A phenylalanine, flanked by a tyrosine and a leucine from the same helix, sits at the heart of this binding site on an EAL domain-containing protein from Bacillaceae. The binder is a 94-residue helical minibinder. All structures and binding outcomes here come from computer models, and none is measured.

Target sequence: MANIIESMIKNRTYTNYFQPIYELDTNEIIGYESLFRSETVPSPETLFDLAHMTNQVFELDLASIKNSLTIFDDYYLPTNQKKRSLFLNVFPSTLTKKTFVQFLFQLEEKHQNVQEKIVFEINEAENTDDISQLKIVTKQLKERGYKIALDDLGKGYSSFKMYLELEPNLVKIDKYFASGLHKNEKKQKLLNMFTNIGMNDVDVVLEGIENADDLHVAQQIGVRFGQGYHLGKPKPLEKVGIV

Starting binder: GEDSPAARARRRVLAERLLRVHRAFVEAGMFTDREKALEDLDLILRALRTLSPRDVAEAREEQIALLDAAEAERRRRRASGEISDDDDDWRRYR

Predicted complex (target, then binder):
């Protein structure tokens, strides 16, 4: 009996949507976050929970990364005169798998200059006890030109530990802190503290900006980068002229 | 990848930044699990390395007092019927 994830990958019943990330002061797109979408398991949370239960996280992450790069190269590289990053979600267990390096060499051989464009966004929903190996791998990735982002600082199993150990290039602030931001002085104070983390060499991205009032307050606080439905919904990557 | 003096200095700077974030989380009542809040604090304090045992104990006692004050304030607002509990469960929104 075929496993649902194996069948999904074999039959290619999935795609990737792309959500723009903006520099809020200039209204320029600095990159896109690739978001995996299955035709057979509509909830991404359910899909990745299933992948964890069946030990198929690695295969699923690799399928998503490969498809993302194929789409990005097909539409982005031929027409783009400005550098834009590609944010790829990945679980810690995928990064620490011994065959992951072989996969990266295959990507680098197939795609031009991929190291300078990819930001690996480490998904903190996975509990990991292998922080020492993750630290080694992420340091090697950064030395090769890849950037490391942490999702949802202060949330999940080990986000403070991961921040200290991995020294990310970028941290993402969960949509919880954007929701109702313009009406919530406590969230405003916290977001101001988050921006202090990114003062020198760590970029901060606020997720989940869904209206103009929240965007305005985020800008007044000094949030440099943002994403959310007000700025652009996830969608298939279209050919982009100069915009 | 070895732990160089420069790498240790960068880690110390990151730990100092995280200590400020952790304090802000405690003051805002964002930690609903006292034990995890203290575990995170202990991790940050160990990474600072330049603190004496007395400084570590002092920082820990200060954070415990802040955690106690935040919990007391949460209980007071809930007992008074103020509608301000929306932020208590932010860790449940994944």
């Amino acid at each position: 009996m075929a496993n649902i994830i194996e069948s999904m990958i074999k039959n290619r019943t999935y795609t990737n949507y792309f959500q723009p990330i903006y520099e809020l002061d200039t209204n320029e797109i600095i990159g896109y976050e690739s978001l995996f979408r299955s035709e057979t398991v509509p909830s991404p949370e359910t899909l990745f929970d299933l992948a964890h239960m069946t030990n198929q996280v690695f295969e699923l992450d690799l399928a998503s990364i490969k498809n993302s790069l194929t789409i990005f190269d097909d539409y982005y590289l031929p027409t783009n005169q400005k550098k834009r990053s590609l944010f790829l979600n990945v679980f810690p267990s995928t990064l620490t798998k011994k065959t992951f390096v072989q996969f990266l060499f295959q990507l680098e051989e197939k795609h031009q200059n991929v190291q300078e464009k990819i930001v690996f966004e480490i998904n903190e929903a996975e509990n990991t006890d292998d922080i020492s190996q993750l630290k080694i791998v992420t340091k090697q990735l950064k030395e090769r030109g890849y950037k490391i982002a942490l999702d949802d600082l202060g949330k999940g199993y080990s986000s403070f530990k991961m921040y200290l150990e991995l020294e990310p290039n970028l941290v993402k602030i969960d949509k919880y802190f954007a929701s109702g931001l313009h009406k919530n002085e406590k969230k405003q104070k916290l977001l101001n503290m988050f921006t202090n983390i990114g003062m020198n060499d760590v970029d901060v991205v606020l997720e989940g900006i869904e209206n103009a009032d929240d965007l305005h307050v985020a800008q007044q606080i000094g949030v440099r980068f943002g994403q959310g439905y007000h700025l652009g919904k996830p969608k298939p990557l279209e050919k982009v002229g100069i915009v | 990848g070895e732990d160089s003096p420069a790498a240790r200095a960068r880690r110390r700077v990151l730990a100092e930044r995280l200590l400020r974030v952790h304090r802000a989380f405690v003051e805002a009542g964002m930690f609903t699990d006292r034990e995890k809040a203290l575990e995170d604090l202990d991790l940050i304090l160990r990474a600072l390395r330049t603190l004496s045992p007395r400084d570590v104990a002092e920082a820990r006692e200060e954070q415990i007092a802040l955690l106690d004050a935040a919990e007391a304030e949460r209980r007071r607002r809930r007992a008074s019927g103020e509608i301000s509990d929306d932020d208590d469960d932010w860790r449940r929104y994944r």

The binder's first helix lies across that trio, the target's Phe160, Tyr163 and Leu164. Its second helix runs past target Lys161, and its fourth reaches target Tyr176. Each round changes the parent, meaning the best design so far.

Q: Could changing aspartate 89 to glutamate weaken the interaction with the target?

A: Unlikely; it is predicted to strengthen it. In the binder's fourth helix, Asp89 has no steady contact, whereas Glu89 rests against target Tyr176. Binder Asp86 also gains a salt bridge to target Lys187. The extra methylene probably supplies reach while preserving the charge. This variant becomes the parent.

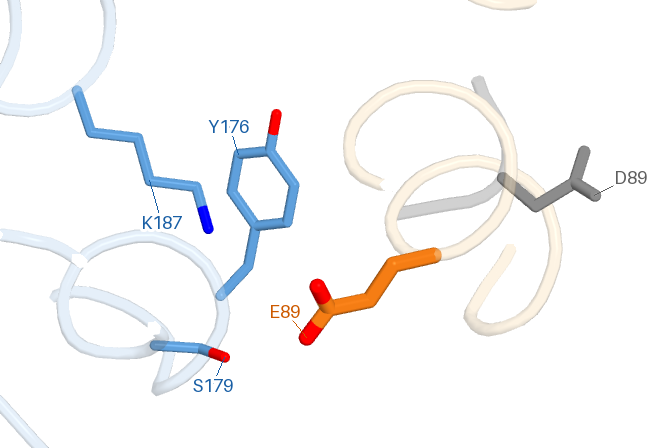
Aspartate 89 to glutamate near target Tyr176, Ser179 and Lys187, with the old side chain overlaid in gray, the new one orange and target residues blue. Only one of the repeated predictions is pictured each time, with dashes for its possible hydrogen bonds; the description keeps to bonds found in a majority of the models.

Q: What do aspartate 88 to glutamate and tryptophan 90 to tyrosine do to binding?

A: They impair predicted binding, so the parent stays. Position 88 makes no steady contact either way. Trp90 covers target Gly154, Lys155, Tyr176 and Phe177; Tyr90 keeps the two aromatic partners and hydrogen-bonds to the Gly154 backbone. The smaller ring may cover too little, but neither change is tested alone.

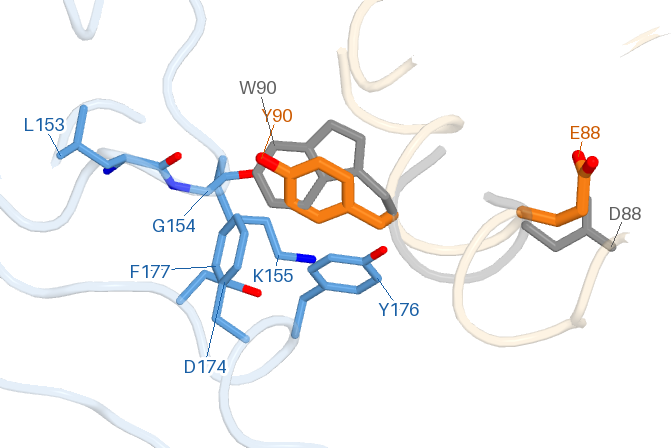
Tryptophan 90 to tyrosine and aspartate 88 to glutamate, with target Gly154, Lys155, Tyr176 and Phe177.

Q: Can valine 21 to alanine, leucine 43 to tyrosine, tryptophan 90 to tyrosine and tyrosine 93 to arginine be regarded as beneficial together?

A: Yes, the set is predicted to be beneficial, and it makes the new parent. In the first helix, Ala21 keeps target Phe160 and trades Phe194 for Met193 and Ile197. In the second, Tyr43 keeps target Lys161 and trades Leu164 for Glu165. Tyr90 now hydrogen-bonds to the target backbone from Gly154 to Gly156, while Arg93 leaves target Lys155 for Ala125 and Tyr157. No single change can claim the gain, but tyrosine at 90 can evidently belong to an improved design.

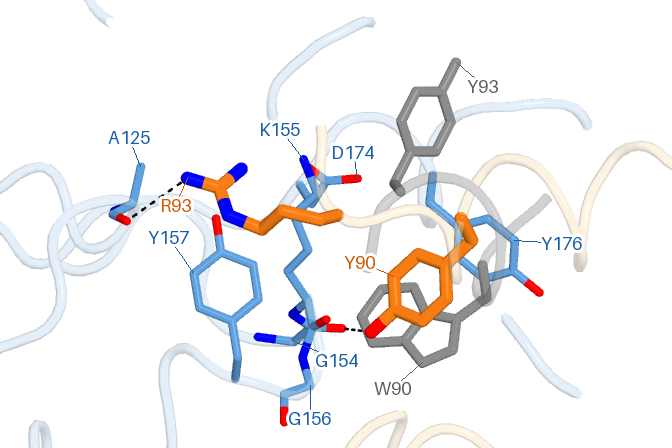
Tryptophan 90 to tyrosine and tyrosine 93 to arginine, with target Ala125, Gly154, Lys155, Tyr157 and Tyr176.

Q: Would the leucine 18 to methionine variant bind more weakly than the parent, or more strongly?

A: Far more weakly, by prediction, and it is dropped. Leu18, in the first helix, nestles among target Phe160, Tyr163, Leu164 and Ile197. The variant cannot be placed reliably on the target, so there are no new contacts to explain the loss.

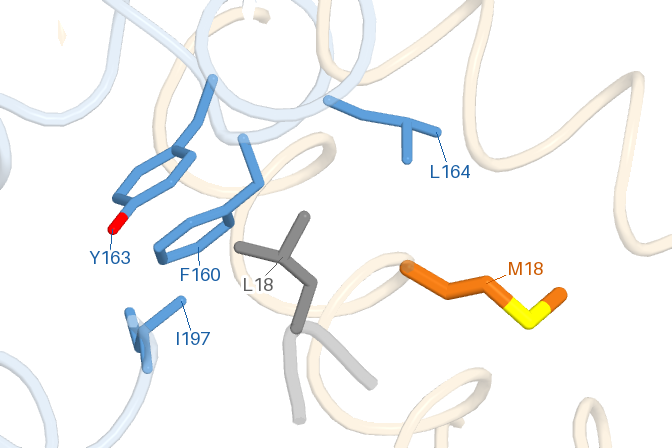
Leucine 18 to methionine, overlaid on the parent's pose beside target Phe160, Tyr163, Leu164 and Ile197.

Q: Could leucine 14 to glutamate and threonine 32 to arginine weaken the interaction?

A: Yes, the model predicts a large weakening, and the parent stands. Leu14 lies against target Tyr163 and Leu164; Glu14 hydrogen-bonds to Tyr163 but loses Leu164, and the binder shifts. In a binder loop, Arg32 leans on target Tyr157, which Thr32 only grazes. A charge on a hydrophobic patch is a plausible cause, though it is not isolated.

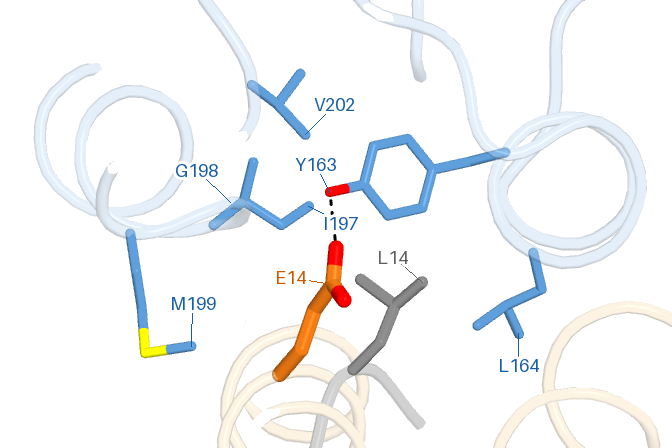
Leucine 14 to glutamate, with target Tyr163, Leu164, Ile197 and Met199.

Q: What do isoleucine 83 to leucine and arginine 91 to phenylalanine do to binding?

A: They enhance predicted binding, and both carry into the new parent. Neither loop position 83 nor fourth-helix position 91 touches the target steadily, before or after, and a few contacts elsewhere disappear. The contacts do not explain this gain.

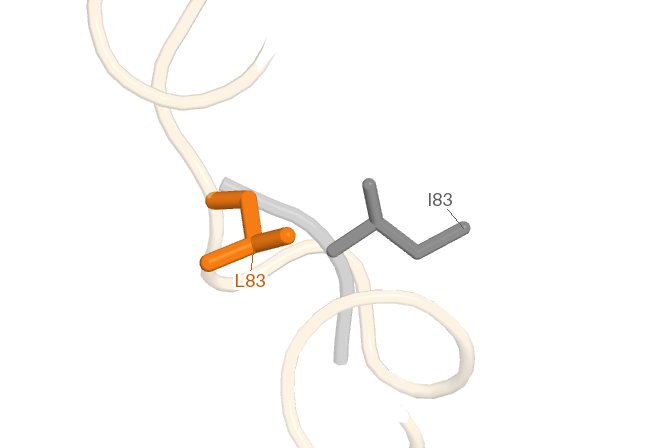
Isoleucine 83 to leucine, with no target residue close enough to draw.

Q: Can glutamate 16 to alanine with leucine 18 to methionine be regarded as beneficial?

A: No, the pair is predicted to be inconsequential and is not kept. Position 16 has no steady target contact, and Met18 meets the same four target residues as Leu18. Methionine can therefore fit here, and its earlier result is unlikely to reflect a simple clash.

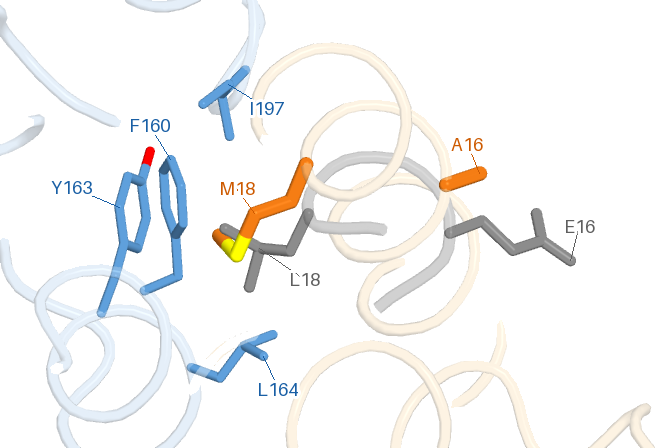
Leucine 18 to methionine and glutamate 16 to alanine, with target Phe160, Tyr163, Leu164 and Ile197.

Q: Would the lysine 36 to valine variant bind more weakly or more strongly?

A: Probably neither; predicted binding is roughly equal, so the parent remains. Val36, in the second helix, keeps contact with target Tyr157. It gives up the lysine's hydrogen bond to target Asn127 but also removes a positive charge near target Lys161, and these effects may cancel.

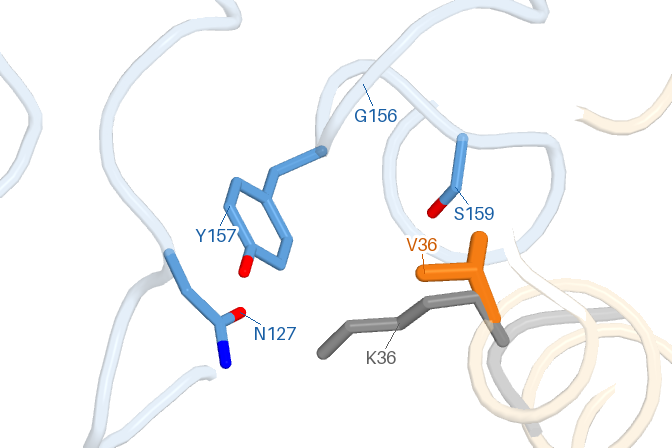
Lysine 36 to valine, with target Asn127, Gly156, Tyr157 and Ser159.

Q: Could histidine 22 to isoleucine, lysine 36 to isoleucine, tyrosine 43 to asparagine and tyrosine 90 to valine weaken the interaction?

A: Yes, they are predicted to weaken it greatly and are discarded. In the parent, His22 touches target Phe160, Lys36 meets Asn127 and Tyr157, Tyr43 spans Ile131, Lys161 and Glu165, and Tyr90 covers Lys155 and Tyr176. Removing three rings at once may cost too much surface, but no trustworthy pose emerges to check this.

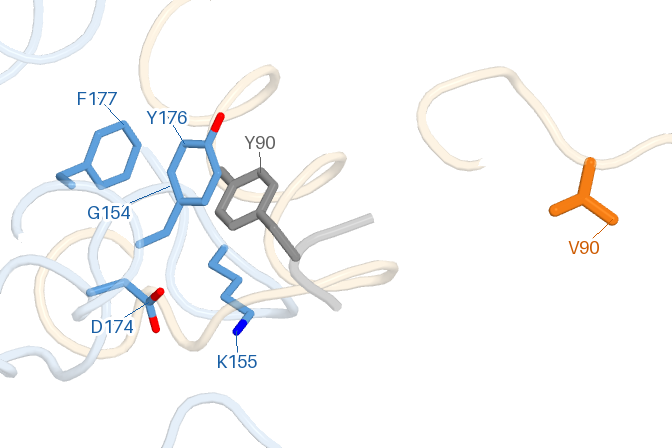
Tyrosine 90 to valine, overlaid on the parent's pose beside target Lys155, Tyr176 and Phe177.

Q: What do leucine 18 to methionine and phenylalanine 31 to methionine do to binding?

A: They sharply impair predicted binding, and neither is kept. Met18 retains all of the leucine's partners. Loop residue Phe31 has no steady contact in this parent, and Met31 merely brushes target Phe160. Binder Met30 loses target Phe177, but the contacts hardly account for so large a drop.

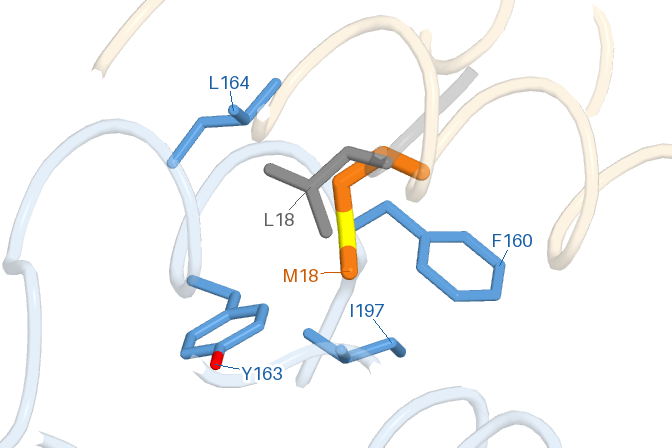
Leucine 18 to methionine, with target Phe160, Tyr163, Leu164 and Ile197.

Q: Can alanine 21 to leucine with histidine 22 to isoleucine be regarded as beneficial?

A: No, the pair is predicted to be detrimental, and the parent holds. Leu21 adds target Phe160 and Phe194 to the alanine's Met193 and Ile197, and Ile22 still touches Phe160. However, binder Glu39 loses its salt bridge to target Lys161. Extra bulk on the first helix may unseat the second.

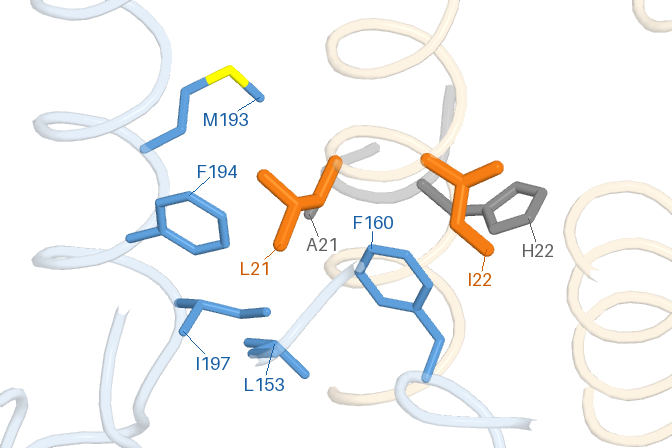
Alanine 21 to leucine and histidine 22 to isoleucine, with target Phe160, Met193, Phe194 and Ile197.

Q: Would a variant with leucine 18 to methionine and aspartate 88 to glutamate bind more weakly or more strongly?

A: Much more weakly, the model predicts, so it is set aside. Leu18 sits in the hydrophobic patch, while Asp88 has no steady partner. The variant's placement is too uncertain to show what either replacement does.

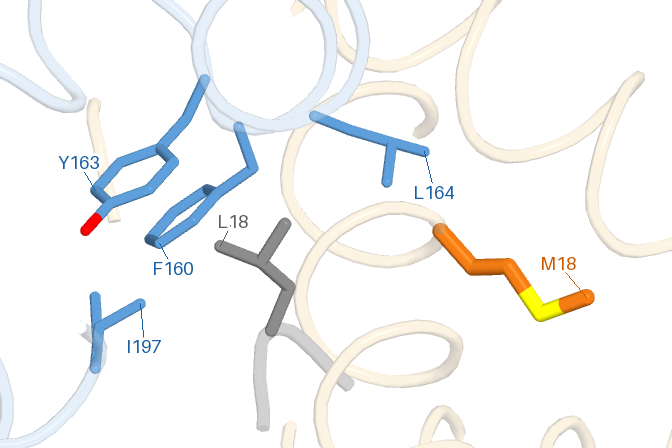
Leucine 18 to methionine, overlaid on the parent's pose near target Phe160, Tyr163, Leu164 and Ile197.

Q: Could leucine 18 to methionine and alanine 28 to methionine weaken the interaction?

A: Yes, predicted binding weakens, and the parent is retained. Met18 again keeps the leucine's partners. At the end of the first helix, Met28 adds target Lys189 but loses the alanine's backbone hydrogen bond to target Lys186. Binder Arg11 also switches its salt bridge from target Glu165 to Glu167. The added packing may not repay these disturbances.

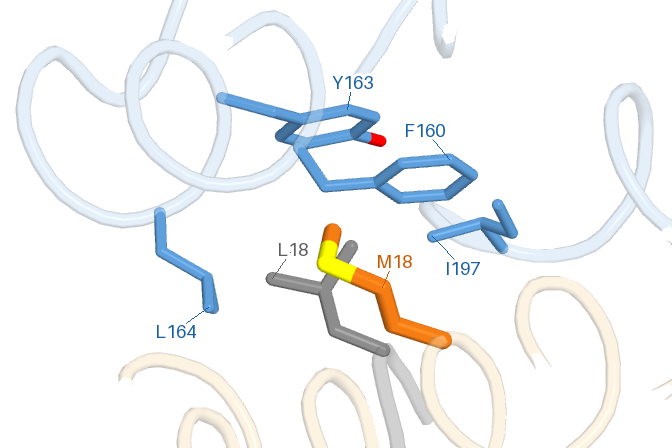
Leucine 18 to methionine among target Phe160, Tyr163, Leu164 and Ile197.

Q: What do glutamate 2 to aspartate and leucine 18 to valine do to binding?

A: They impair predicted binding and are not adopted. Position 2 makes no steady contact in either form. Val18 keeps target Phe160 and Tyr163 but loses Leu164 and Ile197, suggesting it is too short to span the patch.

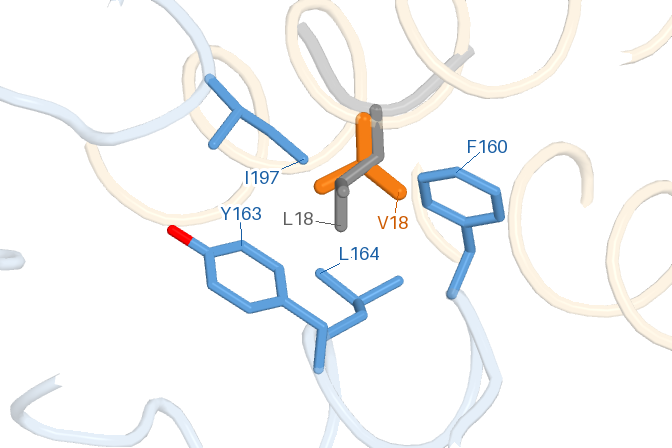
Leucine 18 to valine, with target Phe160, Tyr163, Leu164 and Ile197.

Q: Can leucine 14 to isoleucine with leucine 18 to glycine be regarded as beneficial?

A: No, the prediction is detrimental, and the parent stays. Ile14 keeps target Tyr163 but loses Leu164, and Gly18 only skims target Phe160 and Ile197. Glycine probably leaves a gap and may also loosen the helix, though the two changes cannot be separated.

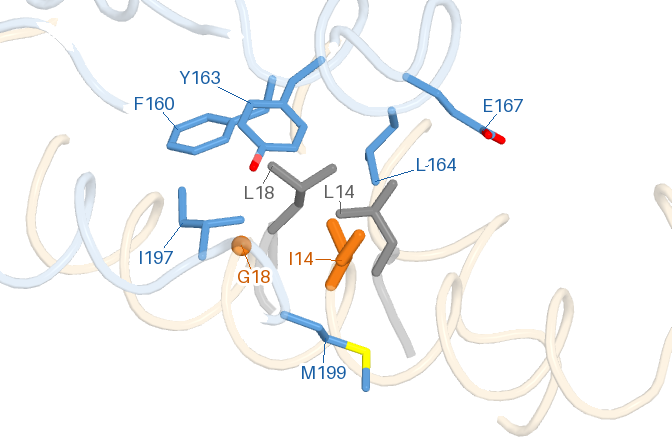
Leucine 14 to isoleucine and leucine 18 to glycine, with target Phe160, Tyr163, Leu164 and Ile197.

Q: Would a variant with arginine 10 to alanine, histidine 22 to phenylalanine, aspartate 40 to leucine and tyrosine 43 to leucine bind more weakly or more strongly?

A: Far more weakly, as modelled, so the parent is kept. Ala10 loses the salt bridge to target Asp201, and Phe22 loses target Phe160. Leu40 touches target Tyr157 and Phe160 but cannot make the aspartate's hydrogen bonds to Ser159 and the Phe160 and Lys161 backbone. Leu43 trades target Ile131 and Glu165 for Leu164. Losing several polar anchors together is a likely cause.

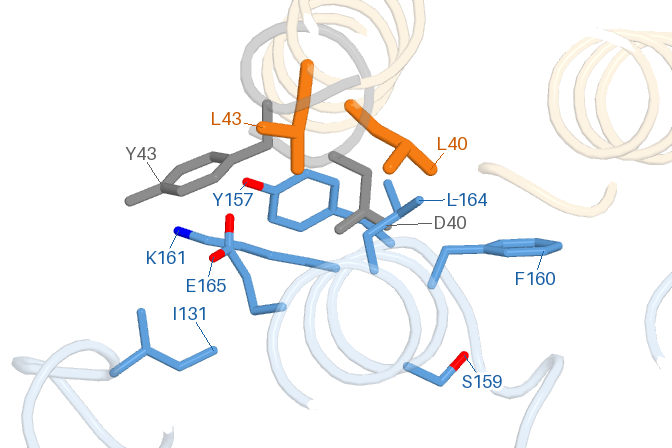
Aspartate 40 to leucine and tyrosine 43 to leucine, with target Ser159, Phe160, Lys161, Leu164 and Glu165.

The best design is the parent from round six, which carries Ala21, Tyr43, Leu83, Glu89, Tyr90, Phe91 and Arg93. It is predicted to bind far better than the start, with a confidently modelled interface.

Final binder: GEDSPAARARRRVLAERLLRAHRAFVEAGMFTDREKALEDLDYILRALRTLSPRDVAEAREEQIALLDAAEAERRRRRASGELSDDDDEYFRRR

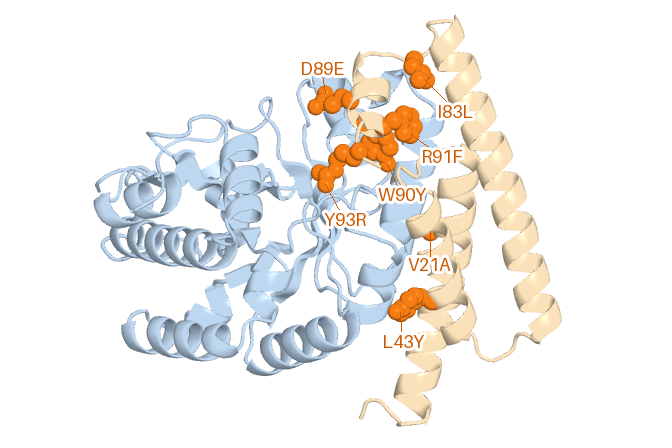
The final complex, with the target pale blue, the binder pale orange and side chains that differ from the start as orange spheres.

The predictions favor a hydrophobic first helix face, with binder Leu14 and Leu18 on the target patch formed by Phe160, Tyr163, Leu164 and Ile197. Small alanines sit at 21 and 28, while binder Phe25 meets target Phe194 and Met30 meets Tyr176 and Phe177. Polar anchors surround this core: binder Arg10 and Arg11 pair with target Asp201 and Glu165, and binder Glu39 and Asp40 engage target Lys161 and its neighbors. The favored design also has tyrosines at 43 and 90, and glutamate at 89, the only change predicted to help on its own, which ends up paired with target Lys175. Position 36 tolerates valine.

The predictions discourage replacing Leu18: shorter residues lose contacts, and methionine at best breaks even. With less certainty, since these changes come in groups, they also discourage a charge at 14, bulk at 21 or 28, and stripping away the tyrosine rings or polar anchors.